# Editing a minibinder against a Pseudonocardia DUF1330 protein

We started with a helical minibinder of 63 residues, modeled against a DUF1330 domain-containing protein from Pseudonocardia, or possibly one domain of it.

Target: MHTFIELWKPRPAWLALGADERQAYLDKVGPAIGQLLAAGVEIVGWGRIEDEPDGHTGTGHRWVAVWRMPSPDEVTLLRDLVAGAGWYDYFEQVNVVSELADPEAALRDHVTV

Starting design: GRFAELLESARRNPDDFEALPFAVLYVRVALREGPEELSEEDYRDARELFRIYRERRRRYRRR

In silico complex, binder last:
Amino acid sequence: MHTFIELWKPRPAWLALGADERQAYLDKVGPAIGQLLAAGVEIVGWGRIEDEPDGHTGTGHRWVAVWRMPSPDEVTLLRDLVAGAGWYDYFEQVNVVSELADPEAALRDHVTV
Amino acid sequence: GRFAELLESARRNPDDFEALPFAVLYVRVALREGPEELSEEDYRDARELFRIYRERRRRYRRR
């Protein structure tokens, strides 16, 4: 089970679109979500990122999506679907993939890095 | 077969990487939801479509 996290913010190209154009694009890309769910992908949640008042930890991204993938194959497929849809022309994005561990195992990994 | 049109479209459009991942997703859903409903030909076409997808992805990742 892989946790996949997307963080994104709008590029000038997205900000230049009118609301109708933005909606049309989102309507075009939305059907893939239902198909991903049918393939066994889980949406943990999507959200608006709150501003971080401490400058050490803020990323500047506006939105987050958290997914659970049944295998690495779905992570690869999601990446390709997003790229193929032209998403990165409109959004600057960071992707994170992890098999989450309990905190003790994760901290042990810090010692051996 | 059920996947024949998807496979034909992928072959006819050798530079496409917009529709191809979507076609792969469709096939994966079909394999998950109703494997007993698929013929030998359907499985053969699915494997070929996945092969094309992997090959084309390598080309696009090199860019």
């Amino acid at each position: 089970m892989h946790t996949f996290i997307e963080l994104w913010k709008p590029r000038p190209a997205w900000l230049a679109l009118g609301a109708d154009e933005r909606q049309a694009y989102l309507d075009k890309v939305g059907p893939a979500i239902g198909q991903l769910l049918a393939a066994g992908v889980e949406i943990v949640g999507w959200g608006r990122i709150e501003d971080e008042p401490d400058g050490h930890t803020g990323t500047g991204h506006r939105w987050v999506a958290v997914w659970r993938m049944p295998s690495p194959d779905e992570v690869t497929l999601l990446r390709d679907l997003v790229a193929g849809a032209g998403w990165y022309d409109y959004f600057e994005q960071v992707n994170v993939v992890s098999e989450l561990a309990d905190p003790e195992a994760a901290l042990r990994d810090h010692v051996t890095v | 077969g059920r996947f024949a049109e998807l496979l034909e479209s992928a072959r006819r459009n050798p530079d496409d990487f917009e529709a191809l991942p979507f076609a792969v997703l469709y096939v994966r859903v079909a394999l998950r939801e109703g494997p007993e409903e698929l013929s030998e030909e359907d499985y053969r076409d699915a494997r070929e479509l996945f092969r094309i997808y992997r090959e084309r992805r390598r080309r696009y990742r090199r860019r």

The binder rested its second and third helices on a mostly helical patch. From the second, P21, F22, V24, L25 and V29 covered a nonpolar surface that included target A32, L36, A39, L77 and L81, while R28 paired with target D73 and E74. From the third, Y53, R57 and R61 converged on target D80.

All structures here were computed, and every effect on binding is an estimate that no experiment has checked. Each variant was made from the best design so far, the working design, and compared with it.

## 1. E18->V

Our first edit, E18->V, was predicted to be damaging. The glutamate, on the second helix, had only grazed target G84, yet with valine the binder could not be placed reliably. So faint a contact did not explain the result, and we kept the starting design.

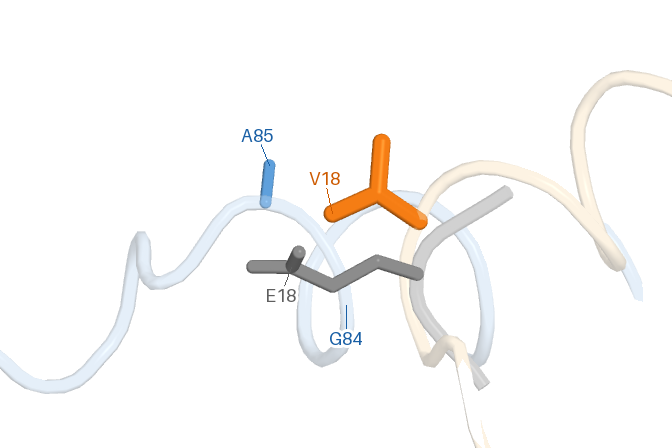
Binder edit E18->V overlaid on the earlier pose near target G84 and A85, with the old side chain gray, the new one orange and target residues blue. Each close-up shows one of several predicted models, with close polar atoms joined by dashes; the text goes by what most predictions agree on, which may be fewer bonds.

## 2. E18->F and E33->K

Combining E18->F with E33->K was also predicted to be damaging, and left the binding pose uncertain. These glutamates had just brushed target G84 and A38, respectively. Either the aromatic bulk or the charge reversal could have been responsible.

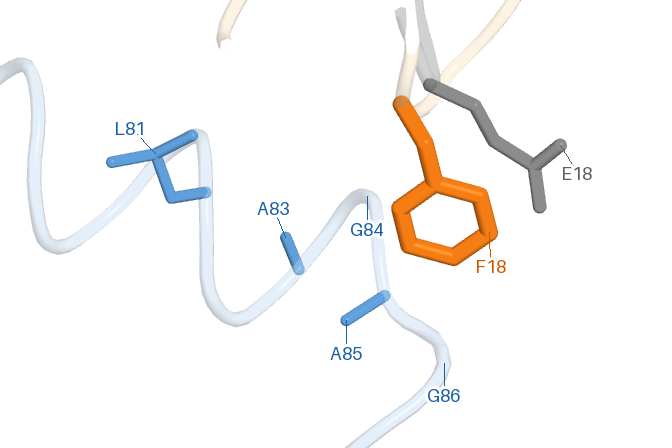
E18->F overlaid on the earlier pose, with target L81, G84 and A85.

## 3. V24->Q and L25->I

The prediction for V24->Q with L25->I was damaging, with no dependable pose. V24 had rested on target L77, and L25 on target Q35, L36 and L77. A polar amide may have suited that greasy surface poorly, or isoleucine's branch near the backbone may have fitted less well than leucine.

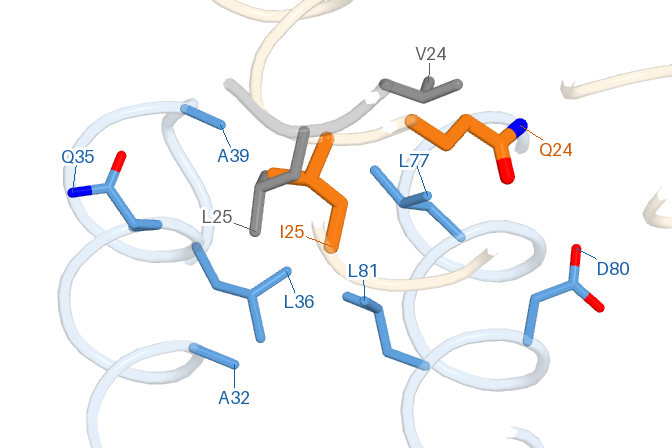
V24->Q and L25->I overlaid on the earlier pose, with target Q35, L36 and L77.

## 4. V29->A

On its own, V29->A was predicted to be damaging. The valine had covered target A38 and A39, and the variant found no convincing placement. In this setting, removing the methyl groups perhaps left too little nonpolar contact.

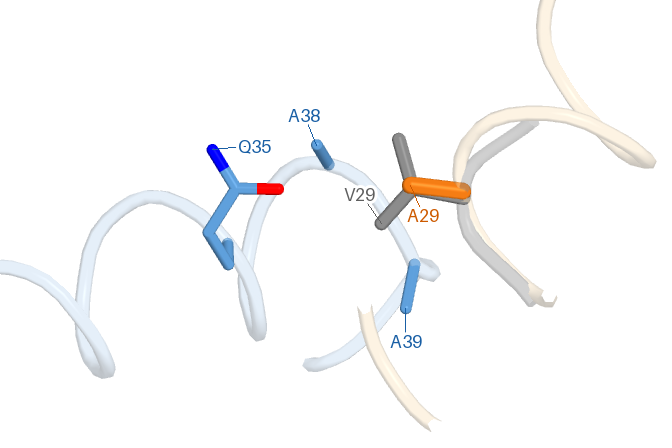
V29->A overlaid on the earlier pose, with target Q35, A38 and A39.

## 5. R47->E and R61->Y

Together, R47->E and R61->Y, both on the third helix, were predicted to be advantageous. Position 47 made no lasting target contact before or after. R61 had formed a salt bridge with target D80, but also sat near the like charge of target R79. Tyrosine hydrogen-bonded to D80 and lay against target A83, while binder L25 lost touch with target L77.

Relieving repulsion while still engaging the aspartate was a plausible benefit, although neither edit was tested alone. Both entered the working design.

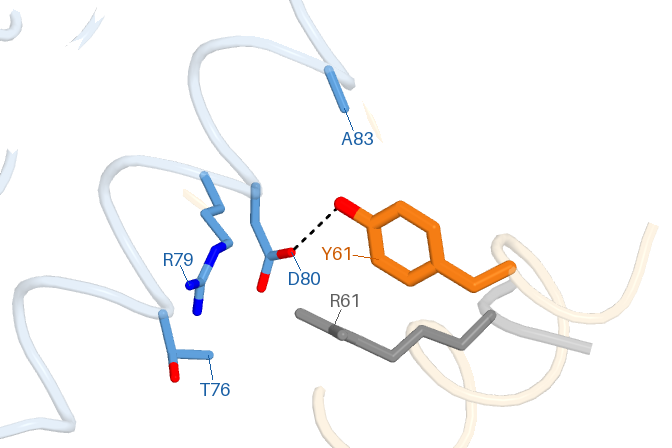
R61->Y with target T76, R79, D80 and A83.

## 6. Y53->L and Y61->H

Pairing Y53->L with Y61->H was predicted to be damaging, and the pose became unclear. Both tyrosines had hydrogen-bonded to target D80, with Y53 also covering target L77 and Y61 target A83. Leucine cannot make that bond and histidine has a shorter reach, so either could have loosened the hold.

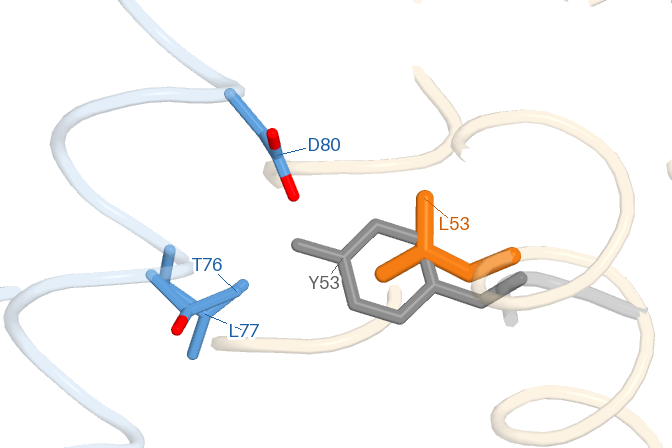
Y53->L overlaid on the earlier pose, with target T76, L77 and D80.

## 7. L31->I and P35->G

A strongly damaging effect was predicted for L31->I with P35->G. Neither L31, on the second helix, nor P35, in the following loop, had consistently touched the target, yet the variant had no reliable pose. Contacts offered no explanation, though a flexible glycine or a less helix-friendly isoleucine might have unsettled the binder's fold.

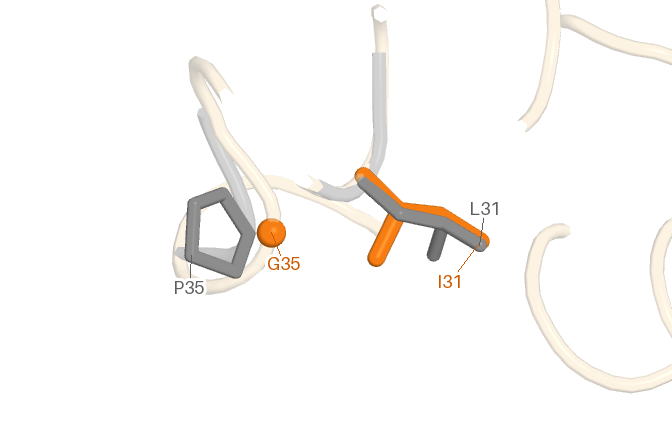
L31->I and P35->G overlaid on the earlier pose, with no target residue near enough to draw.

## 8. F17->Y and R57->D

F17->Y with R57->D was predicted to be highly damaging, leaving the placement in doubt. F17 had leaned on target D80, while R57 had touched target T76 and formed a salt bridge with D80. Putting a negative charge where that bridge had been seemed the likelier problem, but the added hydroxyl at 17 could not be cleared.

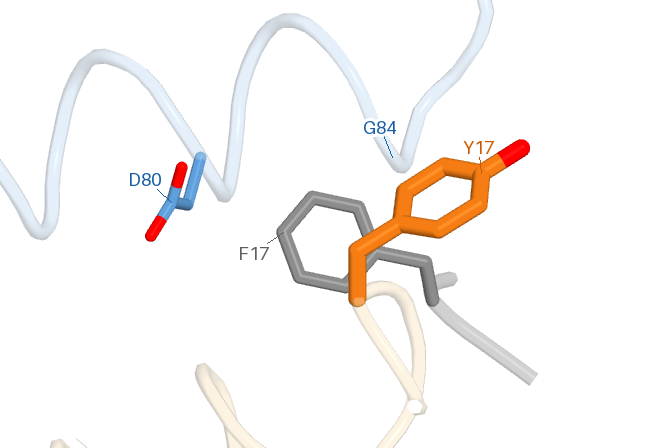
F17->Y with target D80 and G84.

## 9. Y26->Q

The single edit Y26->Q was predicted to be advantageous. Tyrosine and glutamine alike only skimmed target Q35 from the second helix, so the contacts did not account for the gain. A smaller polar side chain may simply have suited this rim position. Q26 joined the working design.

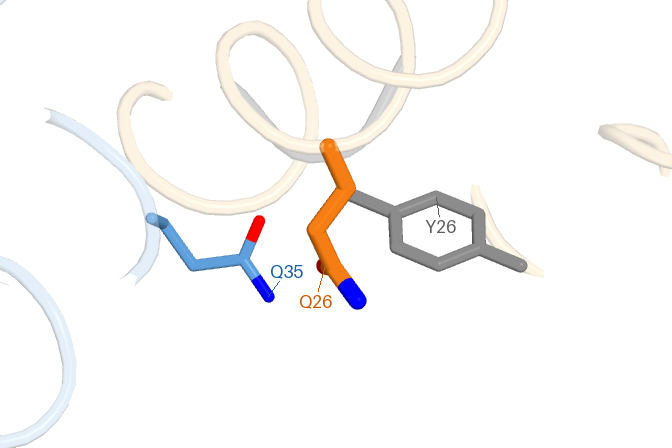
Y26->Q beside target Q35.

## 10. L25->A and V29->E

Making L25->A and V29->E together was predicted to be severely damaging, and no trustworthy pose emerged. L25 had lain against target Q35 and L36, and V29 against target A38 and A39. Shrinking one side chain and charging the other probably stripped nonpolar cover from this target helix.

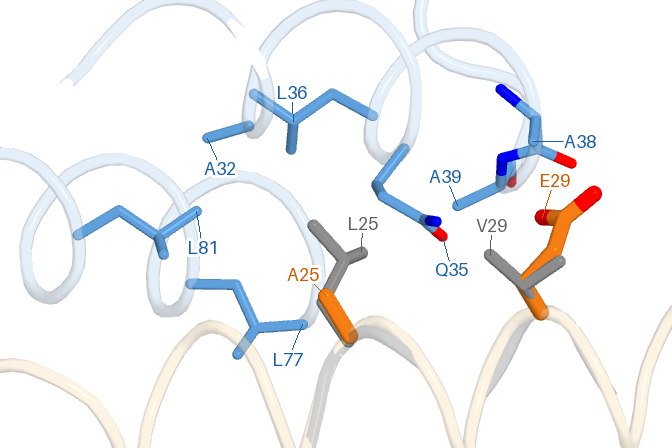
L25->A and V29->E overlaid on the earlier pose, with target Q35, L36, A38 and A39.

## 11. P21->I and V29->A

P21->I together with V29->A was predicted to be advantageous. Isoleucine kept proline's contacts with target D80 and L81 and also reached target L77. Alanine retained target A39 but let go of A38.

The neighbors shifted too. Binder L25 traded target Q35 for A39 and L77, and binder R28 gained a hydrogen bond to target S71. Binder E18 lost its contact with target G84 and a salt bridge it had by then with target K28.

Because V29->A alone had fared worse, it was tempting to credit isoleucine, but that comparison came from an earlier design. We carried both edits forward.

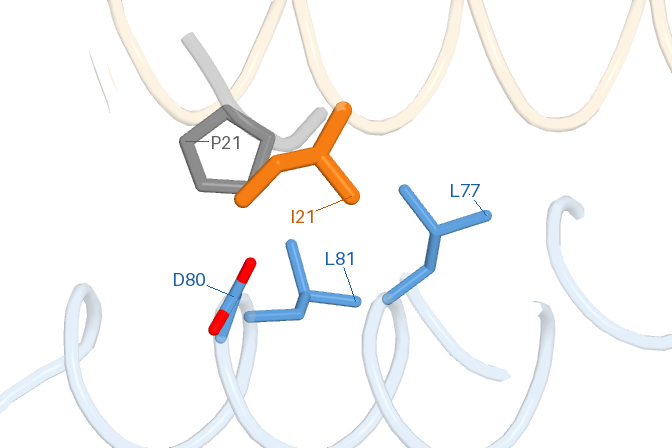
P21->I with target L77, D80 and L81.

## 12. A29->E

For A29->E, the predicted effect was damaging. Glutamate still touched target A39, and binder F22 even gained contact with target L36. Lost contacts were therefore not the explanation, and the cost may have come from holding a charge against a nonpolar spot. A29 stayed.

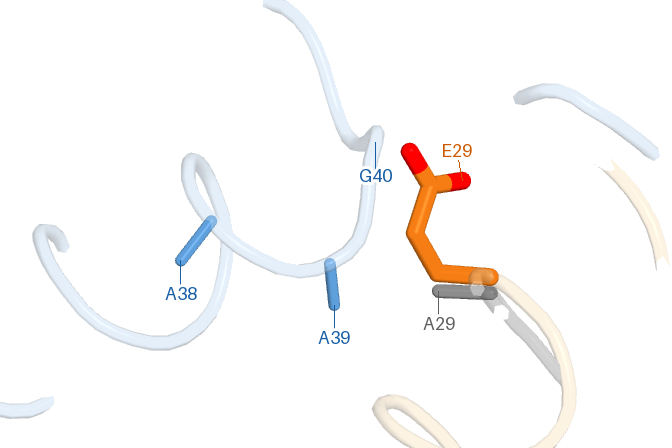
A29->E with target A38, A39 and G40.

## 13. Y53->I and Y61->K

Replacing the tyrosines through Y53->I and Y61->K was predicted to be very damaging. Both hydrogen bonds to target D80 disappeared. I53 scarcely reached target L77, where the ring had rested, and K61 made no stable contact, giving up target A83. A positive charge near the aspartate apparently could not make up for the missing rings and hydroxyls.

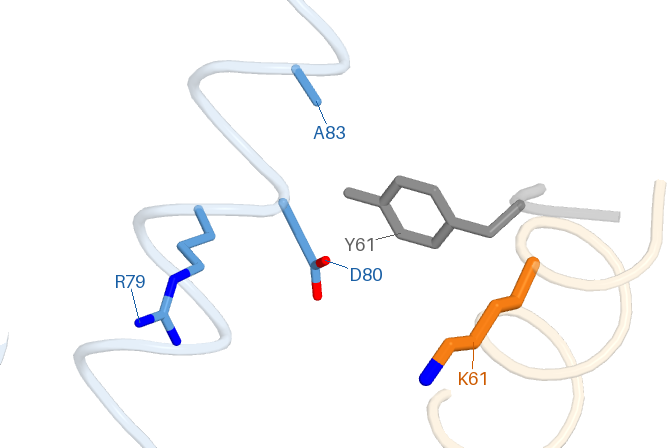
Y61->K with target R79, D80 and A83.

## 14. R32->L and Y53->F

R32->L with Y53->F was predicted to be strongly damaging, with no well-defined pose. Binder R32 had hydrogen-bonded to the backbone of target A39, rested on target P70 and formed a salt bridge with target E74. Leucine could supply neither polar interaction, and phenylalanine lacked the hydroxyl that Y53 had offered target D80. Either loss may have mattered.

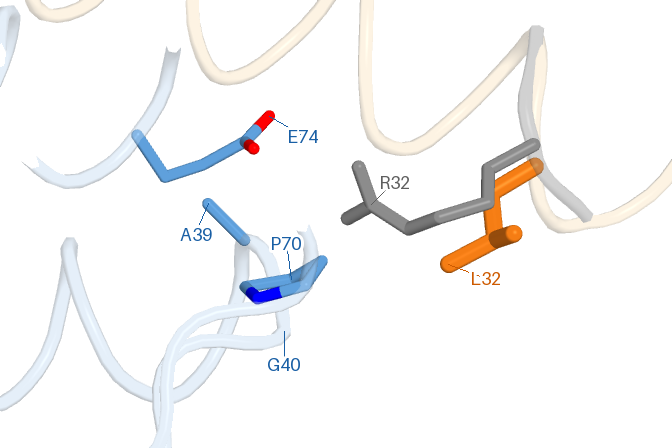
R32->L overlaid on the earlier pose, with target A39, P70 and E74.

## 15. E18->L and R28->I

The combination of E18->L and R28->I was predicted to be highly damaging. Position 18 moved from target L81 to A85. R28 had bonded to target S71, D73 and E74, whereas isoleucine merely touched target A39. Binder I21 also lost target L77, and binder L25 and A29 slid off target A39. Losing the arginine's polar anchor plausibly let the helix slip, although that edit was not isolated.

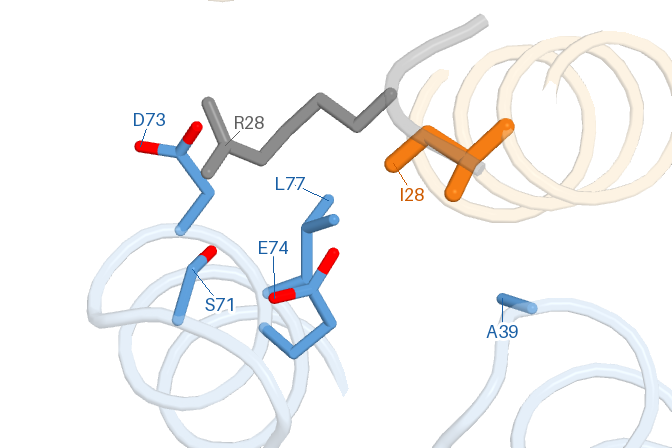
R28->I with target A39, S71, D73 and E74.

## 16. I21->A

Trimming a single side chain, I21->A, was predicted to be severely damaging. Alanine kept target L81 but lost L77 and D80, and a new contact between binder L25 and target E74 did not compensate. This suggested that position 21 needed enough nonpolar bulk to span the target's leucines.

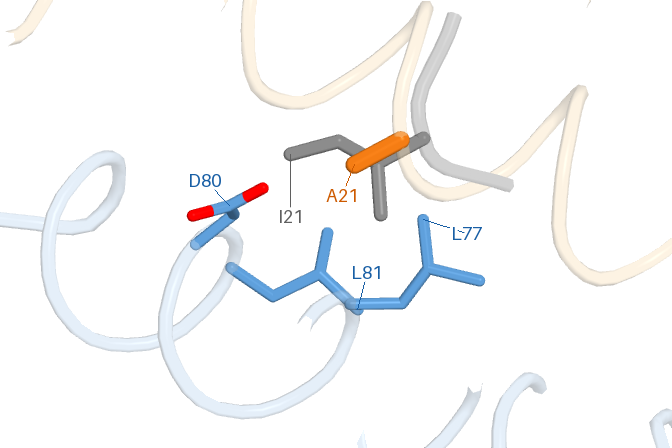
I21->A with target L77, D80 and L81.

## What this target wants

The best design was variant 11, carrying P21->I, Y26->Q, V29->A, R47->E and R61->Y. It was predicted to be far better than the start, with a confidently modeled interface.

Final design: GRFAELLESARRNPDDFEALIFAVLQVRAALREGPEELSEEDYRDAEELFRIYRERRRRYYRR

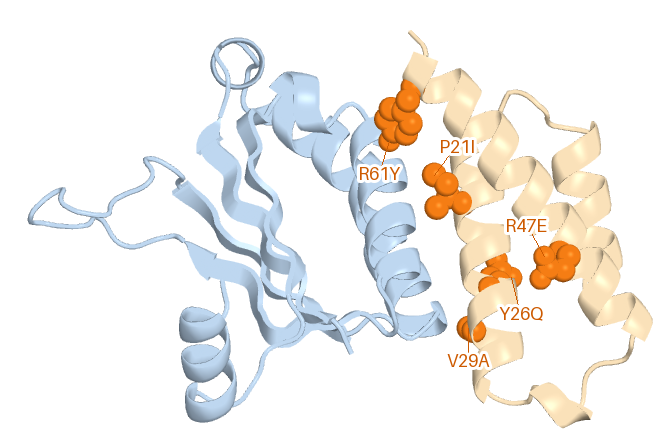
The whole final complex, with the target pale blue, the binder pale orange and side chains that differ from the start as orange spheres.

The predictions favored a nonpolar center, with binder I21, F22, V24 and L25 covering target A32, A39, L77 and L81. Isoleucine at 21 had direct support over alanine. Position 29 suited a small uncharged residue, with alanine succeeding only alongside I21, and the rim at 26 preferred glutamine to tyrosine.

Around that center, the favored designs met the target's acids with hydrogen-bond donors. Binder R28 and R32 engaged target D73 and E74, while Y53, R57 and Y61 surrounded target D80, and Y60 bonded to the backbone of target A83. Evidence for these roles came from modeled contacts and paired edits.

The predictions argued against shrinking 21 or 25, placing acids at 29 or 57, making 18, 28 or 32 hydrophobic, and giving up the tyrosines at 53 and 61. They also counseled care around binder L31 and P35, where editing was costly even without steady target contact.